The target is a DUF448 domain-containing protein from Actinomycetota.

Target sequence: MIPIRSCIACRKRENKTDLLRVVREGDRVVADSNNRKVGRGAWLHRRCFDTAVQRKSFERALKSESPLNLDSLKDFLAQK

Starting nanobody, numbered sequentially along the chain: EVQLVESGGGLVQAGGSLRLSCAASGSVSGIFTVGWYRQAPGKQRVVVASILSLGYLYYSNSVKGRFTISRDNAKNTVYLQMNSLKPEDTAVYYCWLERYSNRDYWGQGTQVTVSS

Co-folded model of the target and the binder:
Amino acid sequence: MIPIRSCIACRKRENKTDLLRVVREGDRVVADSNNRKVGRGAWLHRRCFDTAVQRKSFERALKSESPLNLDSLKDFLAQK
Amino acid sequence: EVQLVESGGGLVQAGGSLRLSCAASGSVSGIFTVGWYRQAPGKQRVVVASILSLGYLYYSNSVKGRFTISRDNAKNTVYLQMNSLKPEDTAVYYCWLERYSNRDYWGQGTQVTVSS
């Protein structure tokens, strides 16, 4: 049985294999495609990235009071 | 549903320039990422440059400062301006598009050959 997670932007429940996990490393959001990084994780659809940015979903889900750096995640999403 | 057609490839001398175009037709809404990959003989297909939906531009280290990706949304066309071309830029260049649904589309490729 595959665990269920909610997308941090649209809040839909999905099998976690249908979502991208991200973690916070300092002030940065980093993709965790192998589910091996330790720490608080958040899950989202790739298609919800724009909404997550607009709604500050990364900051809320990863417990940041200030904007997080998305450059690493953007590089990951900009490649196949 | 989406068709990608590349053009602008050809034979060029080292130091020269080429501009590639990728025209998208069909149902072209909902684009998350669009860009260019290349495959040299005997090598794996690798990313060259891409545009993420929010306008973020990505370039591989090998082309930074020499190549410029751009798009014209009115024409549904993505461009790759390639300057200061080197023999190692010789490859088949593929246009690539990903929708928000994670569905991928690839063009058939255009050959770029840079002679020394």
């Amino acid at each position: 049985m595959i665990p269920i997670r909610s997308c941090i932007a649209c809040r839909k429940r999905e099998n976690k294999t249908d979502l991208l996990r991200v973690v916070r490393e300092g002030d940065r959001v980093v993709a965790d495609s192998n589910n091996r990084k330790v720490g608080r994780g958040a899950w989202l659809h790739r298609r919800c990235f724009d909404t997550a940015v607009q709604r500050k979903s990364f900051e809320r889900a990863l417990k940041s009071e200030s904007p997080l750096n998305l450059d690493s995640l953007k590089d990951f999403l900009a490649q196949k | 549903e989406v068709q990608l057609v590349e053009s602008g490839g050809g034979l060029v001398q080292a130091g020269g320039s080429l501009r590639l175009s990728c025209a998208a037709s069909g149902s072209v809404s909902g684009i998350f990422t669009v860009g260019w990959y290349r495959q040299a003989p005997g090598k794996q297909r690798v990313v060259v440059a891409s545009i993420l939906s929010l306008g973020y531009l990505y370039y591989s280290n090998s082309v930074k400062g020499r190549f410029t990706i751009s798009r014209d949304n009115a024409k549904n066309t993505v461009y790759l301006q390639m300057n200061s071309l080197k023999p190692e830029d010789t490859a088949v260049y593929y246009c690539w598009l990903e929708r928000y649904s994670n569905r991928d589309y690839w063009g058939q490729g255009t050959q770029v050959t840079v002679s020394s």

All structures and binding effects here are computed rather than measured, and they may be mistaken.

Problem: True or false: relative to the starting nanobody, T to F at position 33 with L to K at position 54 is predicted to favor binding.

Solution: False; the pair is predicted to disfavor it strongly. In the starting nanobody, T33 in CDR1 rests against the target's A78, and L54 in CDR2 against the target's F49 and D50. The variant has no reliable pose. A bulky ring at 33 or a charge beside F49 could be responsible, but the two are not tested separately.

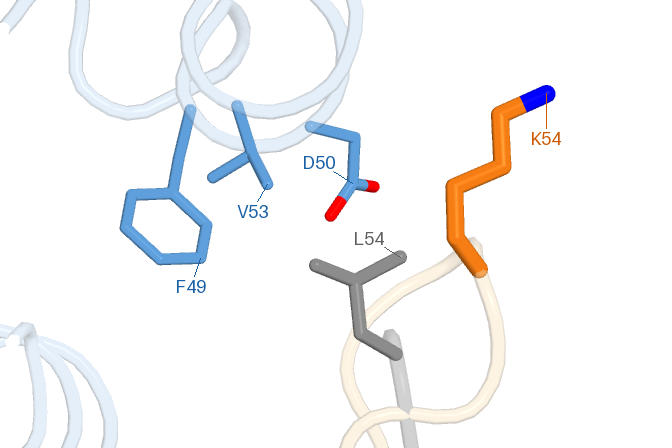
L to K at position 54 near the target's F49, D50 and V53, with the old side chain gray, the new one orange and target residues blue. In every panel, a dashed line is a polar contact in that particular model; some don't hold up in repeat predictions, and the text doesn't count them.

Problem: Could you tell me whether F to M at position 32 with D to Q at position 104 tends to improve or spoil predicted binding?

Solution: It tends to spoil it badly. The nanobody's F32, in CDR1, lies against the target's R46 and F49, while D104 in CDR3 forms a salt bridge with the target's K80. The variant gives up both an aromatic ring and a charge pair, and cannot be placed with confidence. Either loss might matter.

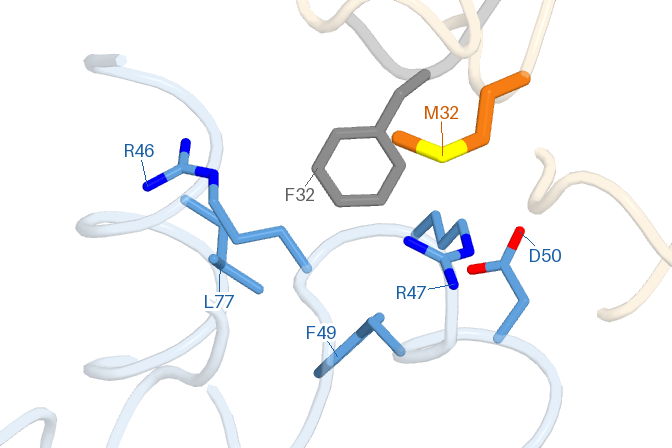
F to M at position 32 beside the target's R46, R47, F49, D50 and L77.

Problem: Does F to E at position 32 enhance the nanobody's predicted binding?

Solution: No, it sharply reduces it, and no dependable pose emerges. Glutamate might seem a good partner for the target's R46, but it cannot replace a flat, nonpolar surface against that arginine and F49. Since this substitution comes alone, it suggests that the site values the ring above an opposite charge.

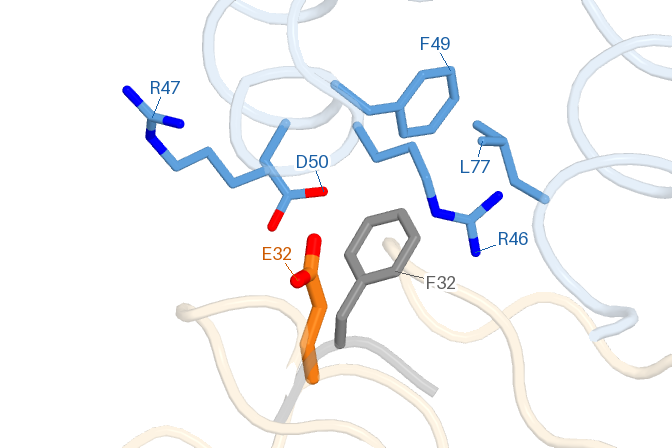
F to E at position 32, overlaid on the earlier pose, with the target's R46, R47 and F49.

Problem: True or false: T to E at position 33 is expected to favor binding over the starting nanobody.

Solution: False; it is expected to disfavor it heavily. Threonine touches the target's A78, whereas the glutamate variant finds no convincing placement. Alanine offers nothing to compensate a charge, which probably makes an acid costly here.

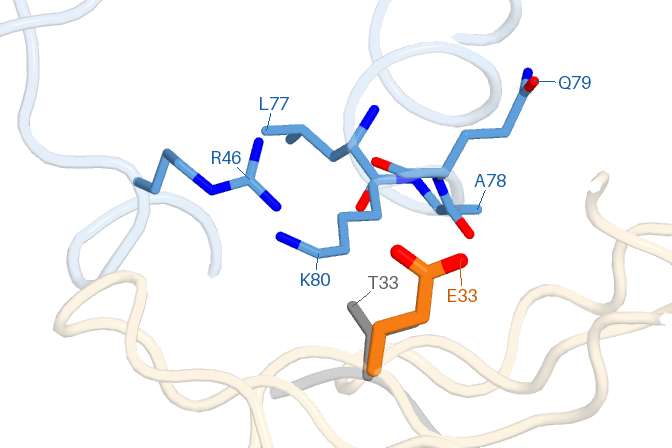
T to E at position 33, overlaid on the earlier pose, with the target's R46, A78 and K80.

Problem: Please tell me whether T to L at position 33 with Y to W at position 58 tends to improve or spoil modelled binding.

Solution: It tends to improve it, and this variant becomes the current lead. L33 keeps the contact with the target's A78, and W58 in CDR2 covers the target's D75, A78 and Q79, as tyrosine did. More nonpolar surface around A78 may explain the gain, though neither substitution can be credited alone. The nanobody's L54 also stops touching F49, and its D104 no longer packs against K80.

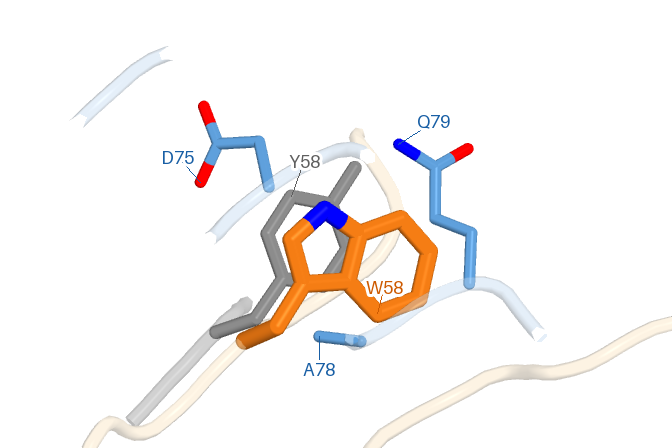
Y to W at position 58 with the target's D75, A78 and Q79.

Problem: Does W to F at position 96 enhance predicted binding over the current lead?

Solution: Yes, it enhances it, and the substitution is kept. Both rings at this CDR3 position lie against the target's K80, while the nanobody's L33 slips away from A78. The smaller ring may fit the lysine more comfortably, but the contacts alone do not explain the gain.

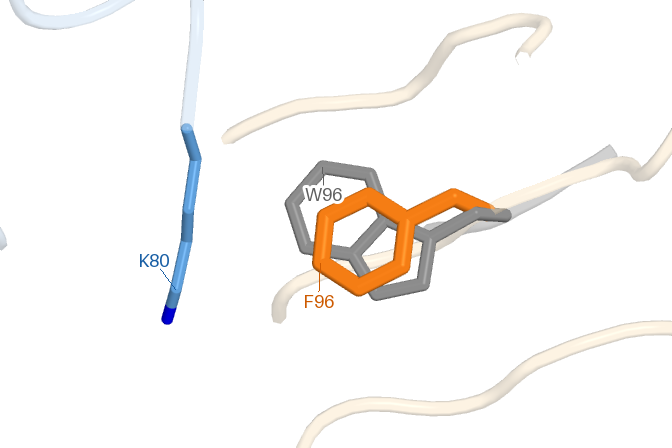
W to F at position 96 next to the target's K80.

Problem: True or false: relative to the current lead, F to D at position 32 with L to W at position 52 is predicted to favor binding.

Solution: False; predicted binding falls steeply, with no trustworthy pose. In the lead, F32 contacts the target's R46, R47 and F49, and L52 in CDR2 sits against the helical K74 and L77. An acid at 32 echoes the earlier glutamate and may be enough to explain this, so the effect of tryptophan at 52 remains unknown.

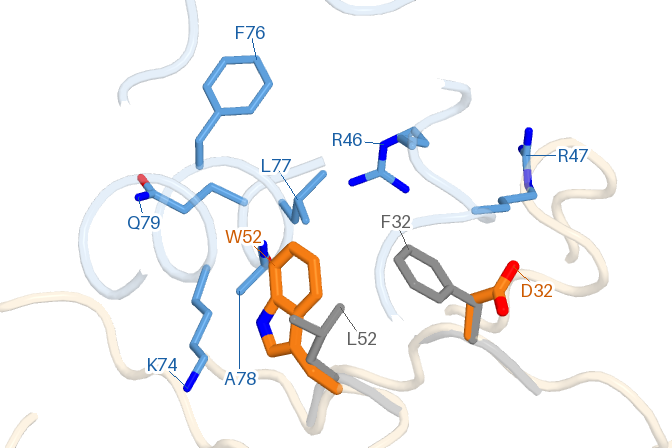
L to W at position 52 and F to D at position 32, overlaid on the earlier pose, with the target's R46, R47, K74 and L77.

Problem: I would like to know whether N to G at position 102 tends to improve or spoil predicted binding.

Solution: It seems to do neither, so the lead stands. N102 in CDR3 hydrogen bonds to the target's R47, which glycine only grazes. Meanwhile the nanobody's L54 regains contact with F49. Either the hydrogen bond is worth little or the recovered packing offsets it.

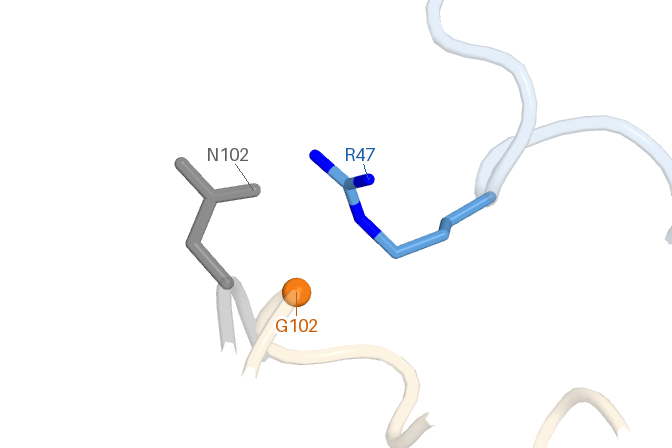
N to G at position 102 near the target's R47.

Problem: Does L to M at position 54 enhance modelled binding?

Solution: No, it is essentially unaltered, and leucine stays. Leucine rests on the target's D50, while methionine scarcely reaches it, and the nanobody's Y100 also loses its packing there. These contacts evidently can loosen at little predicted cost.

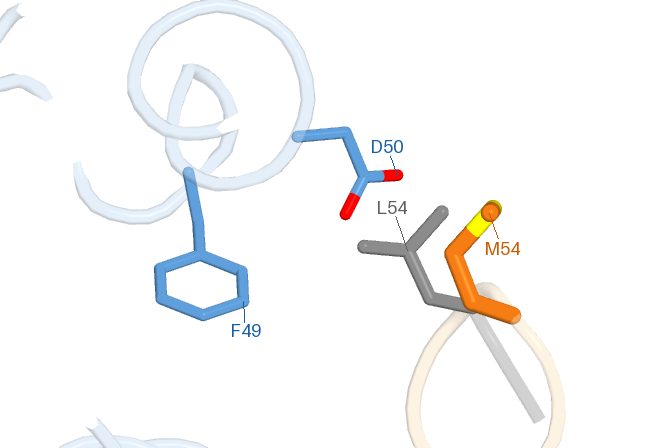
L to M at position 54 with the target's F49 and D50.

Problem: True or false: relative to the current lead, L to I at position 54 with R to Y at position 99 is expected to favor binding.

Solution: True, and both substitutions join the lead. Where leucine touched only the target's D50, isoleucine meets F49, D50 and K74, and the nanobody's L52 gains contact with A78. In CDR3, R99 made a backbone hydrogen bond with the target's R47, which Y99 hardly touches. Better packing at 54 is a plausible cause, but removing a positive charge near R47 could also help.

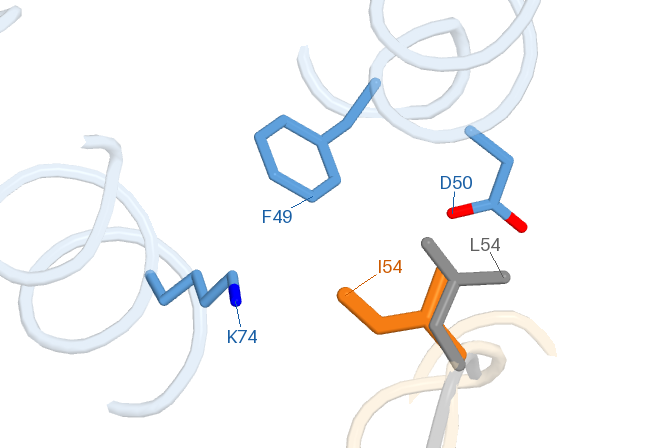
L to I at position 54 among the target's F49, D50 and K74.

Problem: Could you say whether F to D at position 32 with S to N at position 50 tends to improve or spoil predicted binding?

Solution: It tends to spoil it severely, leaving the pose uncertain. The ring against the target's R46, R47 and F49 is gone again. So is the nanobody's S50, a small CDR2 residue that hydrogen bonds to the backbone of the target's A78. Asparagine might crowd that spot, but the acid at 32 could account for the whole effect.

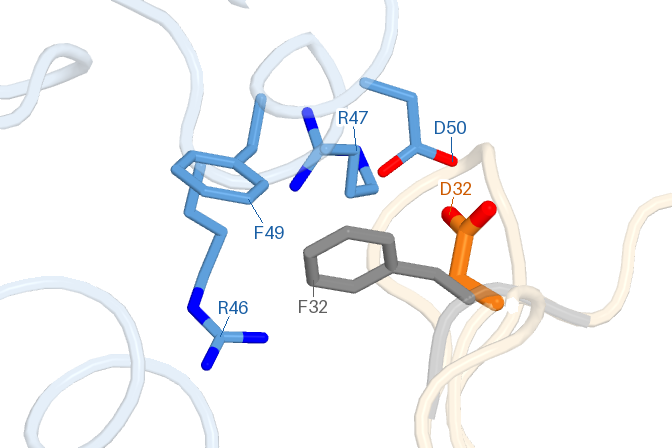
F to D at position 32, overlaid on the earlier pose, with the target's R46, R47, F49 and D50.

Problem: Does N to Q at position 102 with D to W at position 104 enhance predicted binding?

Solution: No, it reduces it. Glutamine preserves asparagine's hydrogen bond and packing with the target's R47. Tryptophan lies against the target's K80 but cannot make aspartate's salt bridge. The nanobody's E98 also loses its bridge to K80, and F32 leaves R47. Lost charge pairing around the lysine is the likeliest explanation.

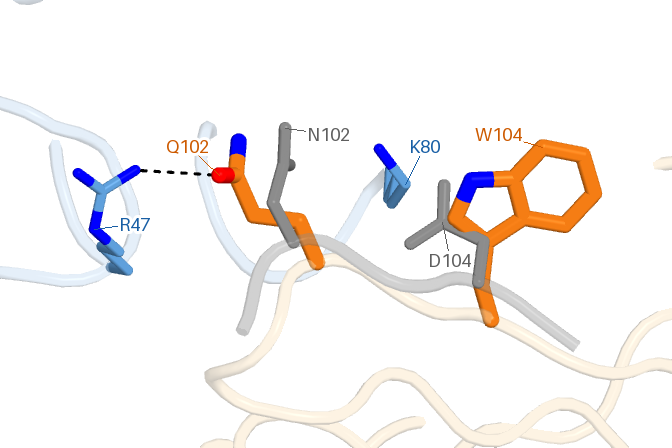
N to Q at position 102 and D to W at position 104 with the target's R47 and K80.

Problem: True or false: relative to the current lead, S to P at position 50 with S to R at position 53 is predicted to favor binding.

Solution: False; the pair is predicted to disfavor it greatly. In CDR2, R53 replaces serine's hydrogen bond to the target's D50 with a salt bridge, while P50 touches A78 without bonding to its backbone. The framework contacts shift too: the nanobody's Y37 moves its hydrogen bond from the backbone of K80 to that of A78, and V47 leaves Q79. L52 trades the target's K74 for F49. The new salt bridge apparently cannot pay for this rearrangement.

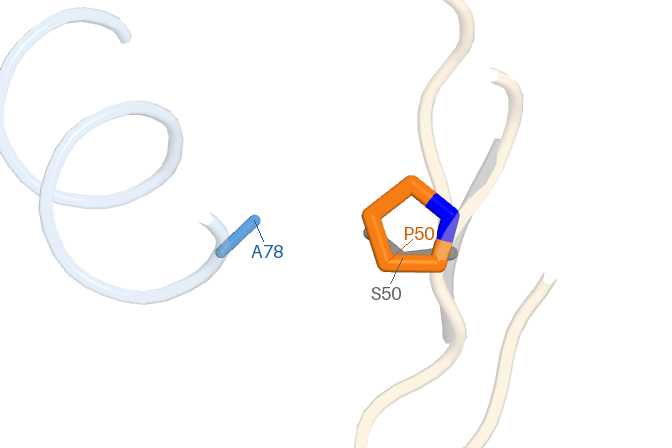
S to P at position 50 beside the target's A78, with the old nanobody overlaid on the new pose.

Problem: I would appreciate knowing whether W to N at position 58 tends to improve or spoil modelled binding.

Solution: It tends to spoil it by a wide margin. Tryptophan spreads over the target's D75, A78 and Q79, whereas asparagine just brushes the first two. A new contact between the nanobody's Y37 and K80 does not compensate. With tyrosine and tryptophan both accommodated, this site seems to need a broad ring.

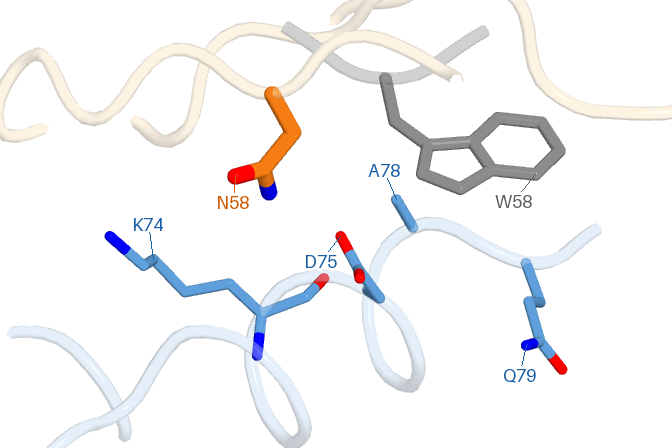
W to N at position 58 with the target's K74, D75, A78 and Q79.

Problem: Does S to D at position 53 with Y to M at position 56 enhance predicted binding?

Solution: No, it reduces it drastically, and no credible pose results. The nanobody's S53 hydrogen bonds to the target's D50, which aspartate would probably repel. Y56, also in CDR2, lies along the target's K74 and D75 and hydrogen bonds to D75, using a hydroxyl that methionine lacks. Either substitution could be at fault.

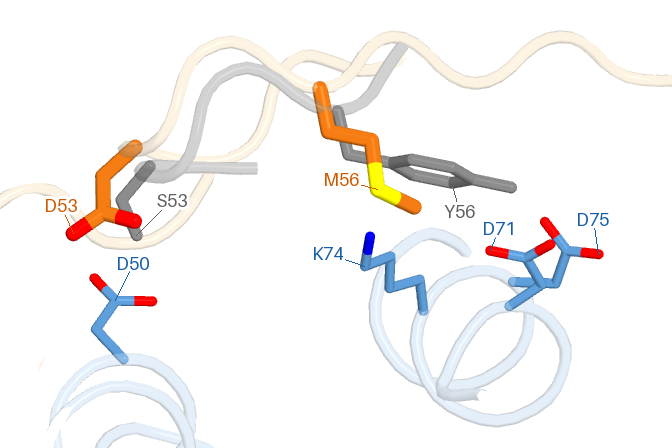
Y to M at position 56 and S to D at position 53, overlaid on the earlier pose, with the target's D50, K74 and D75.

Problem: True or false: relative to the current lead, Y to D at position 56 is expected to favor binding.

Solution: False; it is expected to disfavor it markedly. Aspartate touches the target's K74 and forms a salt bridge with it, but tyrosine's packing and hydrogen bond with D75 disappear. The nanobody's L52 also loses L77 and A78, and I54 loses K74. The tyrosine appears to help seat CDR2 against the helix.

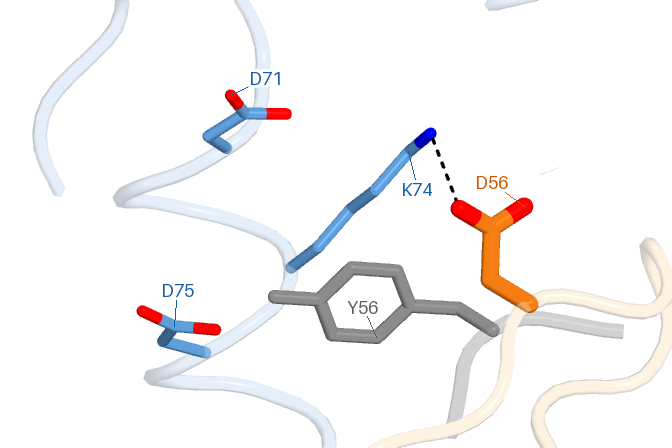
Y to D at position 56 near the target's D71, K74 and D75.

Problem: Please let me know whether N to K at position 102 tends to improve or spoil predicted binding.

Solution: It seems to do neither, and asparagine is retained. Lysine still rests against the target's R47, but replaces the hydrogen bond with a nearby like charge. Together with the glycine result, this suggests a tolerant position.

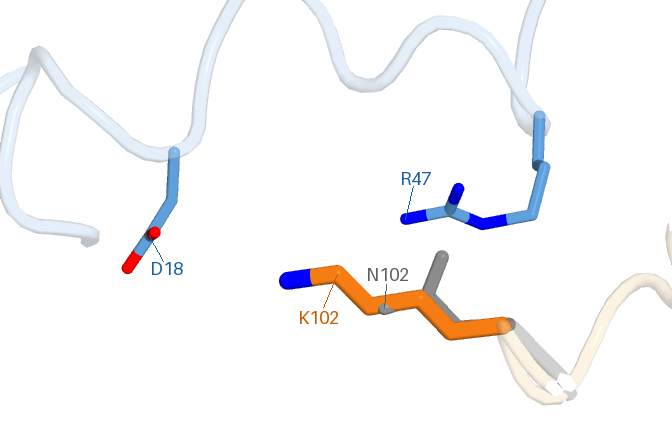
N to K at position 102 with the target's D18 and R47.

Problem: Does F to L at position 32 with Y to G at position 56 enhance modelled binding?

Solution: No, it reduces it greatly, and the nanobody cannot be reliably positioned. The variant removes the ring facing the target's R46, R47 and F49 along with the ring on K74 and D75. Both positions proved sensitive alone, so this does not show whether leucine could serve at 32.

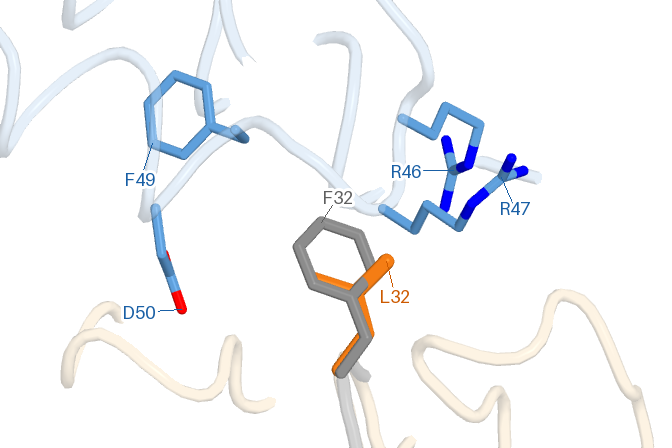
F to L at position 32 with the target's R46, R47, F49 and D50.

The best design overall carries T to L at position 33, L to I at position 54, Y to W at position 58, W to F at position 96 and R to Y at position 99. It is predicted to bind far better than the starting nanobody, with a confidently modelled interface.

Final sequence: EVQLVESGGGLVQAGGSLRLSCAASGSVSGIFLVGWYRQAPGKQRVVVASILSIGYLWYSNSVKGRFTISRDNAKNTVYLQMNSLKPEDTAVYYCFLEYYSNRDYWGQGTQVTVSS

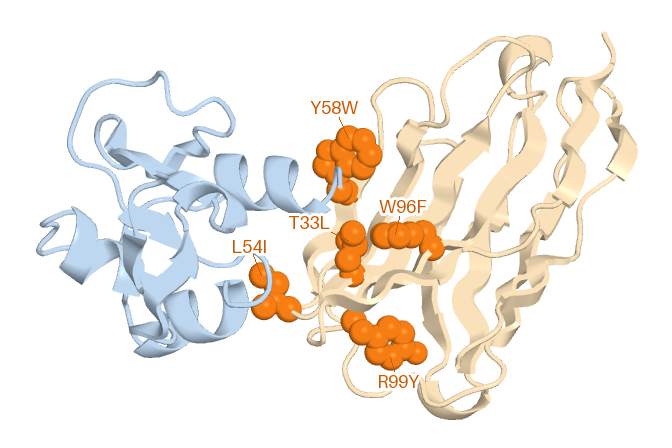
The final complex, with the target pale blue, the nanobody pale orange and side chains that differ from the start as orange spheres.

Against this target, the predictions favor aromatic rings at three nanobody positions: phenylalanine at 32 facing the target's R46, R47 and F49, tyrosine at 56 on K74 and D75, and tryptophan at 58 over D75, A78 and Q79. Around them, the best design places medium-sized nonpolar residues at 33, 52 and 54, and serines at 50 and 53 that hydrogen bond to the target's A78 backbone and D50.

At the target's K80, the predictions prefer phenylalanine to tryptophan at nanobody position 96, and appear to favor keeping the acids E98 and D104. The nanobody's Y37, V47 and Y100 add contacts but were never substituted, and position 102 has room to vary. The predictions argue against acids at 32, 33 or 56, a small polar residue at 58, and giving up close packing or hydrogen bonds for the sake of a new salt bridge.